# Side-chain recognition between a minibinder and a site-specific integrase

A loop histidine, able both to form hydrogen bonds and to offer a flat ring for packing, stands out on this site-specific integrase from Gammaproteobacteria. Around it lie basic side chains and a nonpolar helical patch. The binder is a 66-residue minibinder with two helices. All structures and binding outcomes here are computed, and none comes from an experiment.

Target sequence: MRFAVQSGIIDYNPAQEIAGAVATAKRQHRAALELNRIPELLHRIDHYSGRPLTRLAVELTLLVFIRSSELRFARWSEVDFETAMWTIPGEREPLEGVKHSQRGSKMKTPHLVPLSRQALAILEKIKSMNGNRELIFVGDHDPRKPMSENTVNKALRVMGYDTKTEVCGHGFRTMACSSLIESGLWSRDAVERQMSHQERNSVRAAYIHKAEHLGERRLMLQWWADYLDANREKGVSPFDFGKVNN

Starting binder: DLEDWEMDAPSDEEIAEYDRKLEIIADYFKNYGKKDKSKLIFYFSFRDLLDDIDEYRELKADEEAQ

In the starting design, this histidine, target His197, meets Phe44, Arg47 and Asp48 of the binder's second helix. Each mutant is made from the running best, initially the starting design, and compared with it. All substitutions are in the binder.

## 1. Lys34Gln + Leu50Asp

Lys34Gln + Leu50Asp gives a large predicted loss and is dropped. Beforehand, loop residue Lys34 rests against target Arg188, while Leu50 in the second helix lies against target Arg200 and hydrogen-bonds to it through the backbone. The mutant cannot be placed reliably on the target, so the cause remains open.

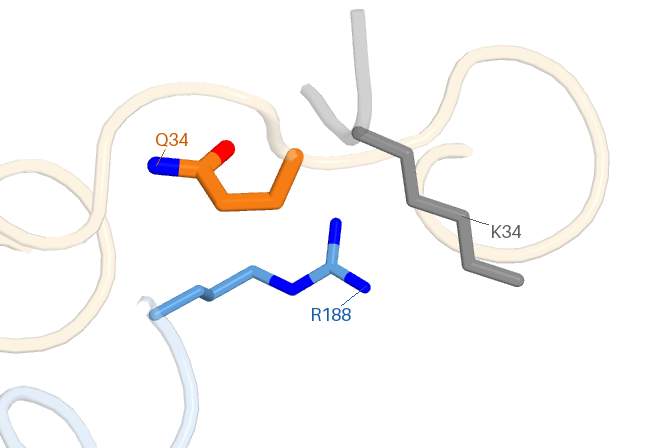
Lys34Gln is overlaid on the earlier pose near target Arg188, with the old side chain gray, the new one orange and the target blue. The close-ups each come from a single predicted structure, whose polar contacts are dashed; the text follows the consensus of the predictions, so the two can differ.

## 2. Asp8Phe + Asp62Glu

With Asp8Phe + Asp62Glu, predicted affinity increases, and this mutant becomes the running best. Loop position 8 goes from grazing target Gln28 to having no stable partner. Late in the second helix, Glu62 keeps the aspartate's hydrogen bond to target His100, adding a hydrogen bond to Gln102 and a salt bridge to Arg103. Its extra methylene plausibly helps it reach this target loop, although neither substitution is tested alone.

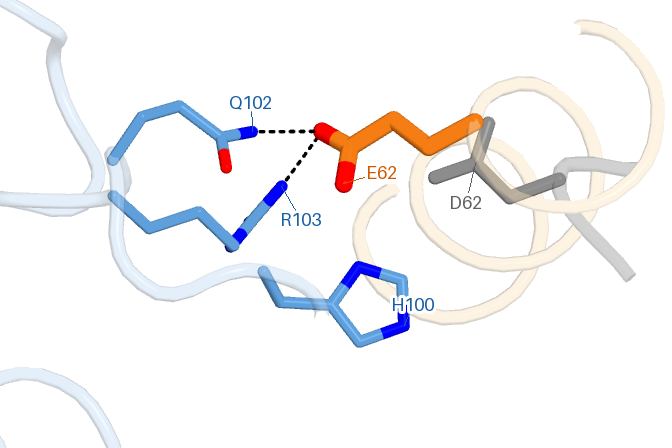
Asp62Glu is shown with target His100, Gln102 and Arg103.

## 3. Phe44Lys + Glu58Ile

The modelled interface deteriorates sharply with Phe44Lys + Glu58Ile, which is discarded. Phe44 had nestled among target Cys177, Ile181, Val191, Glu192 and His197, and Glu58 had paired with target Arg103, Lys106 and Lys108. No dependable pose emerges, but putting charge into a largely nonpolar pocket and removing salt bridges could both be costly.

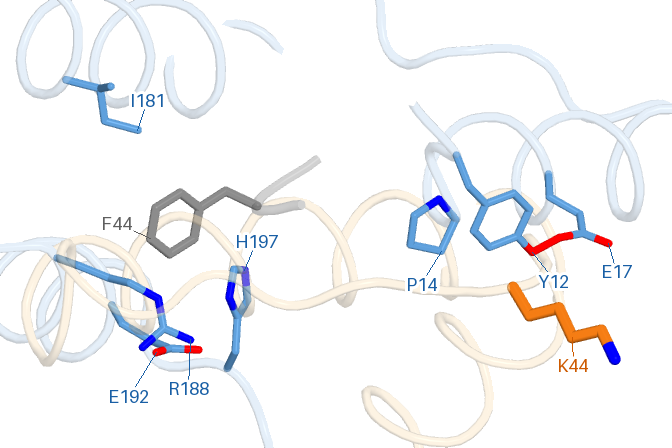
Phe44Lys is overlaid on the earlier pose among target Ile181, Arg188, Glu192 and His197.

## 4. Asp19Glu + Ser45Ala

Asp19Glu + Ser45Ala leaves predicted affinity about the same and is not kept. Either acid at position 19, in the first helix, pairs with target Arg200. Ser45 only brushes target Thr174, so alanine gives up little.

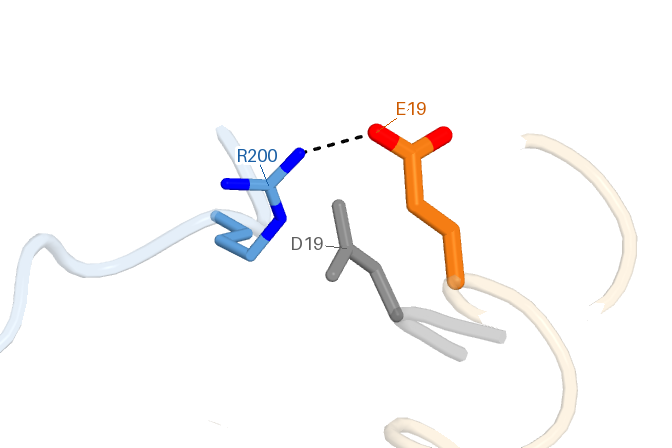
Asp19Glu appears beside target Arg200.

## 5. Phe29Leu + Asp48Glu

Phe29Leu + Asp48Glu brings a large predicted gain and becomes the running best. Phe29, in the first helix, has no lasting contact by this stage, and leucine merely grazes target Arg188. Glu48 preserves the salt bridge to target Arg173 and the hydrogen bond to His197, while also bonding to target His170 and touching Met195. The longer acid seems the likelier contributor, though the pair is not separated.

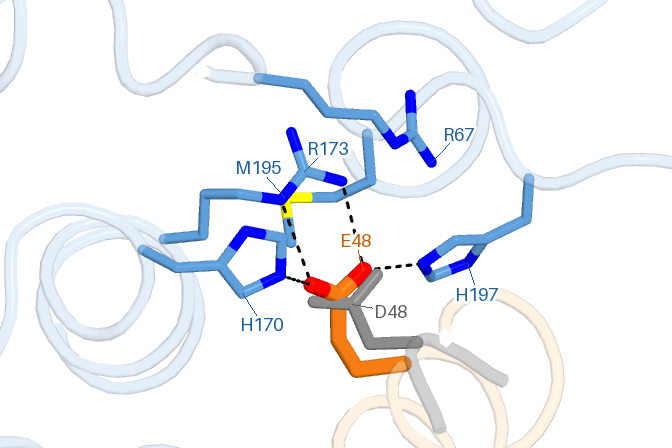
Asp48Glu is shown among target Arg67, His170, Arg173, Met195 and His197.

## 6. Lys30Asp + Phe46Leu

With Lys30Asp + Phe46Leu the modelled interface improves, and both substitutions are carried forward. In the first helix, a lysine at the fringe of target Arg188 becomes an aspartate that forms a salt bridge with it. Leu46 gives up the phenylalanine's contact with target Ala21. Charge complementarity may explain the gain, but a contribution from Leu46 cannot be excluded.

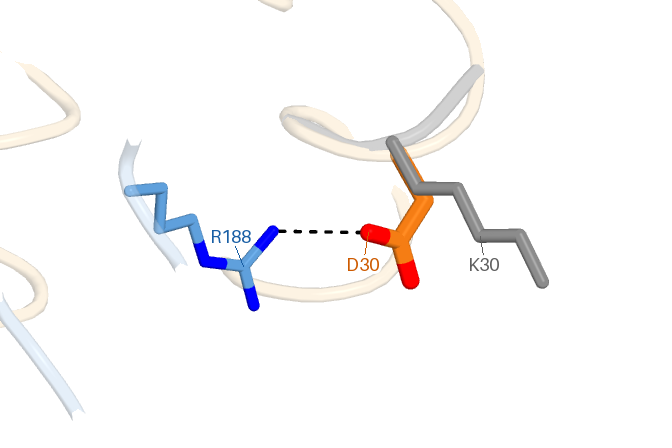
Lys30Asp appears beside target Arg188.

## 7. Lys21Ile + Tyr32Gly

Predicted affinity hardly moves with Lys21Ile + Tyr32Gly, so mutant 6 remains the running best. In the first helix, position 21 trades target Ala21 for Ile18, and glycine loses the tyrosine's contact with target Ile9. These contacts may be minor, or the changes may cancel.

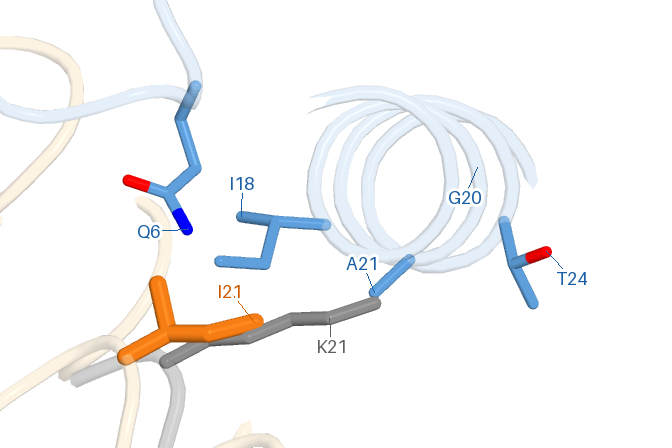
Lys21Ile is shown with target Ile18, Gly20, Ala21 and Thr24.

## 8. Ala26Lys + Tyr32Arg

Ala26Lys + Tyr32Arg produces no clear predicted change and is set aside. Ala26 had skimmed target Arg188, whereas lysine approaches the like charge of target Arg204. Arg32 loses touch with target Ile9. This stretch of the first helix appears tolerant.

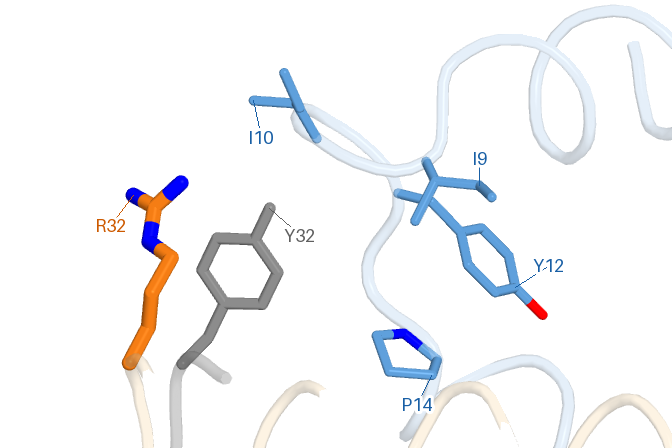
Tyr32Arg is shown with target Ile9, Ile10, Tyr12 and Pro14.

## 9. Glu23Ser + Leu40Ile

The modelled interface holds level with Glu23Ser + Leu40Ile, and the running best stands. Ser23 forfeits a first-helix salt bridge to target Arg204, apparently a dispensable one. In the second helix, Ile40 covers target Ile181 and Arg188 much as its isomer leucine does.

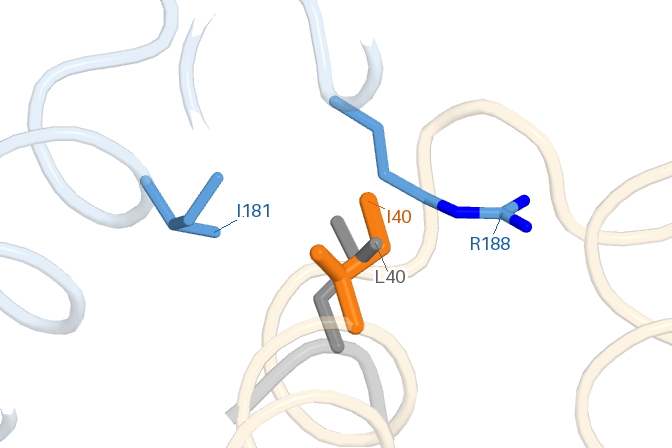
Leu40Ile appears with target Ile181 and Arg188.

## 10. Leu40Tyr + Phe42Met

With Leu40Tyr + Phe42Met, predicted affinity decreases, and the mutant is dropped. Tyr40 still meets target Ile181 and Arg188, while position 42 shifts from target Ala21 and Val22 to Ile18 and Val22. Binder Leu29 loses contact with target Arg188, and binder Glu23 nears the like charge of target Glu199. The bulkier tyrosine may disturb the fit, but methionine could also be responsible.

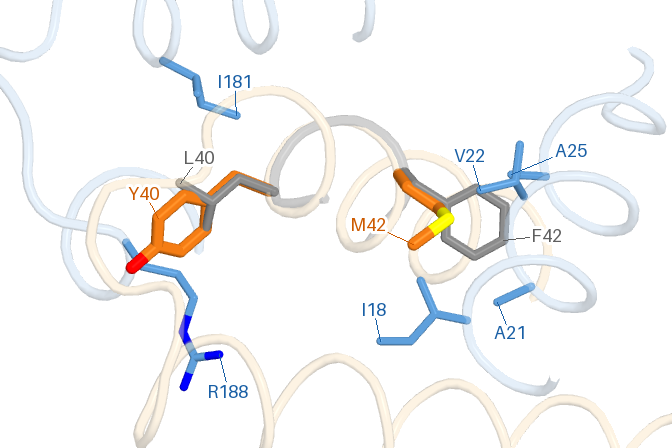
Leu40Tyr + Phe42Met is shown with target Ile18, Ala21, Val22, Ile181 and Arg188.

## 11. Tyr32Phe + Phe42Leu

Tyr32Phe + Phe42Leu is roughly neutral for predicted affinity and is not retained. Position 32 moves from target Ile9 to Val5 and Tyr12. Leu42 keeps the phenylalanine's contacts with target Ala21 and Val22, suggesting that this small nonpolar patch does not require a ring.

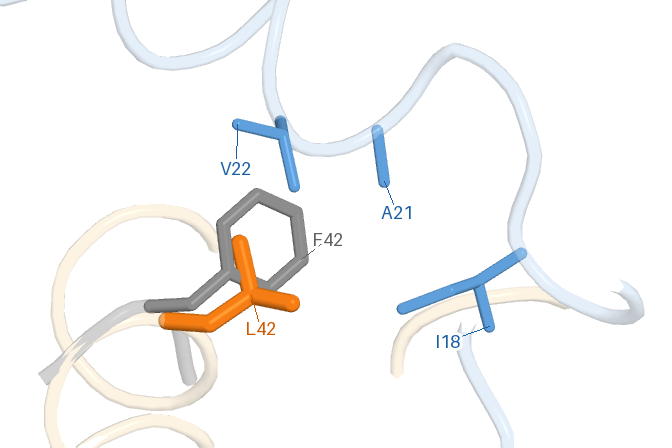
Phe42Leu appears with target Ile18, Ala21 and Val22.

## 12. Phe8Leu + Arg47His

Neither a predicted gain nor a loss follows Phe8Leu + Arg47His, leaving the running best in place. Leu8 touches target Arg27, as Phe8 now does, and adds Gln28. His47 loses the arginine's salt bridge to target Glu192 but still engages target His197 and the Gln198 backbone, and it also leans on target Arg200. Those loop contacts may compensate.

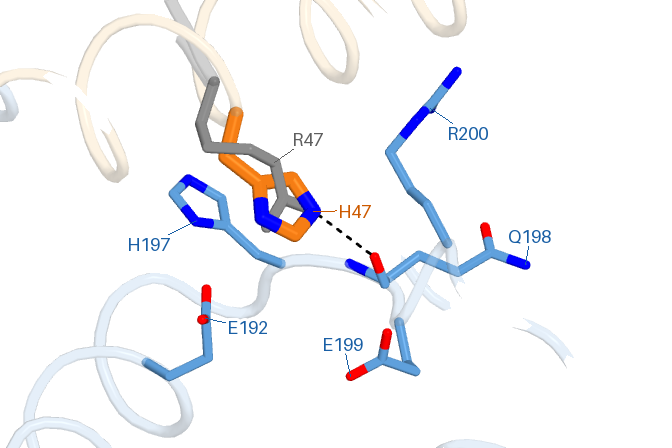
Arg47His is shown with target Glu192, His197, Gln198 and Arg200.

## 13. Asp1His + Phe8Trp

Asp1His + Phe8Trp makes little difference to predicted affinity and is not adopted. The previously unengaged N-terminal residue now skims target Arg30, Asn150 and Asn153, while position 8 exchanges target Arg27 for Gln28. The binder's opening loop seems to have no strong preference among these side chains.

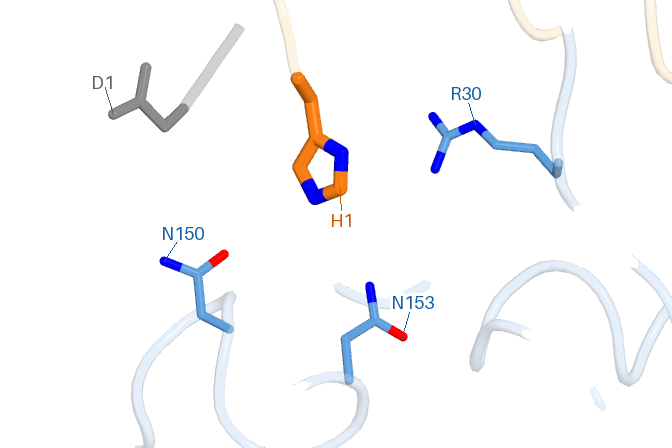
Asp1His is shown near target Arg30, Asn150 and Asn153, with the old binder overlaid on the new pose.

## 14. Asp51Trp + Leu59Met

Asp51Trp + Leu59Met, both in the second helix, yields a predicted loss and is discarded. Asp51 had formed a salt bridge with target Arg67 and a backbone hydrogen bond to Lys106. Tryptophan spreads over target Arg67, Lys106, Ser196 and His197 but makes neither bond, so bulk is probably a poor replacement for charge here. Met59 keeps target His100 but loses Arg103, which may also matter.

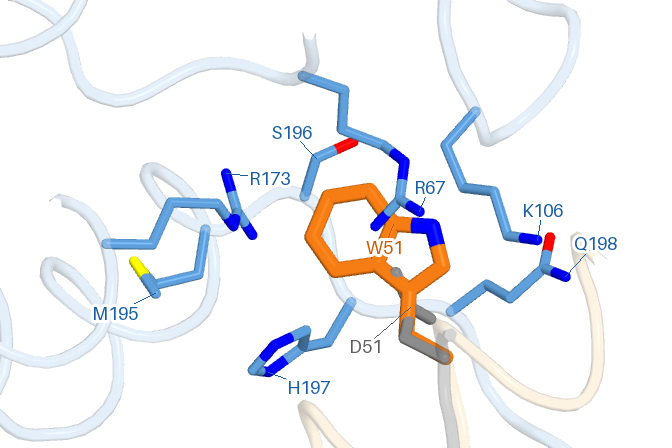
Asp51Trp appears among target Arg67, Lys106, Ser196 and His197.

## 15. Tyr32Met + Tyr43Asp

Predicted affinity decreases steeply with Tyr32Met + Tyr43Asp, and the running best is unchanged. Met32 loses target Ile9, but earlier mutants tolerate that, which points toward position 43. There, tyrosine had lain against target Arg188 and Glu192 and hydrogen-bonded to the latter. Aspartate offers only a salt bridge to Arg188, and binder Arg47 loses its bonds to target Glu192 and Gln198. The ring may help organize this part of the interface.

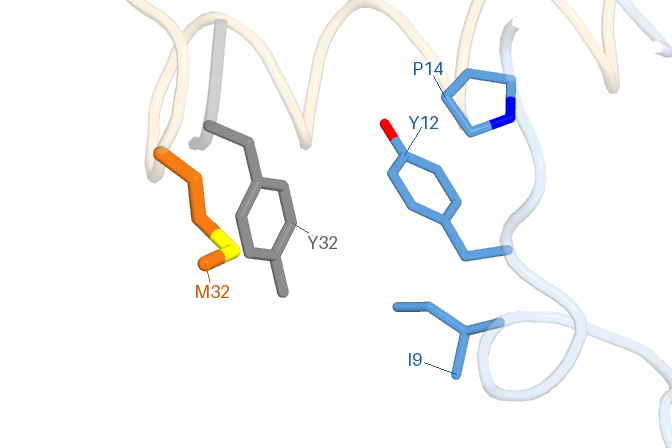
Tyr32Met is shown with target Ile9, Tyr12 and Pro14.

## 16. Asp51Leu + Glu55Gln

With Asp51Leu + Glu55Gln the modelled interface deteriorates greatly, and the mutant is dropped. Leu51 touches target Arg67 and Lys106 without the aspartate's polar bonds. Glu55 had loosely bordered target Arg67, Ser69, Arg103 and Lys106, whereas glutamine settles against Lys106. The binder shifts, and its Glu58 parts from target Arg103. Removing both acids probably leaves this basic region poorly matched.

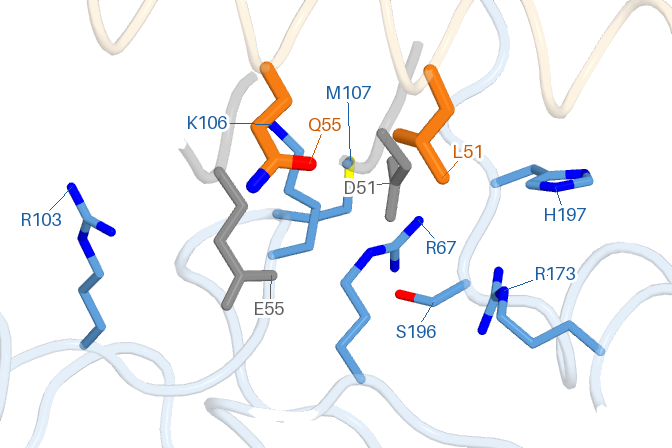
Asp51Leu + Glu55Gln is shown with target Arg67, Arg103, Lys106 and His197.

## The overall best design

Mutant 6 ranks highest, with a large predicted gain over the start. It carries Asp8Phe + Phe29Leu + Lys30Asp + Phe46Leu + Asp48Glu + Asp62Glu.

Final binder: DLEDWEMFAPSDEEIAEYDRKLEIIADYLDNYGKKDKSKLIFYFSLRELLDDIDEYRELKAEEEAQ

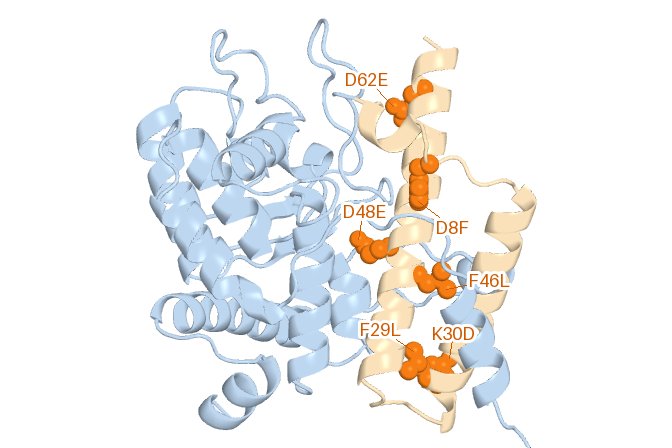
The final complex shows the target in pale blue and the binder in pale orange, with side chains that differ from the start as orange spheres.

## What the target wants from a binder

The predictions favor a second helix that combines nonpolar packing with well-placed acids, although paired substitutions make each assignment an inference. For packing, they favor Phe44 in the pocket by target Ile181 and Val191, and Tyr43 across target Arg188 and Glu192. Leucine or isoleucine suits binder position 40, and phenylalanine or leucine suits position 42.

Among the binder's acids, they favor the reach of glutamate at position 48, toward target Arg173 and His197, and at 62, toward target His100, Gln102 and Arg103. Asp51 complements target Arg67, Glu58 complements target Arg103 and Lys108, and Asp30 in the first helix complements target Arg188.

Binder positions 1, 8 and 32 appear permissive. The changes to avoid, by these predictions, are charged replacements for the rings at 43 and 44, hydrophobic replacements for the acids at 51 and 58, and the combinations Leu40Tyr + Phe42Met and Lys34Gln + Leu50Asp.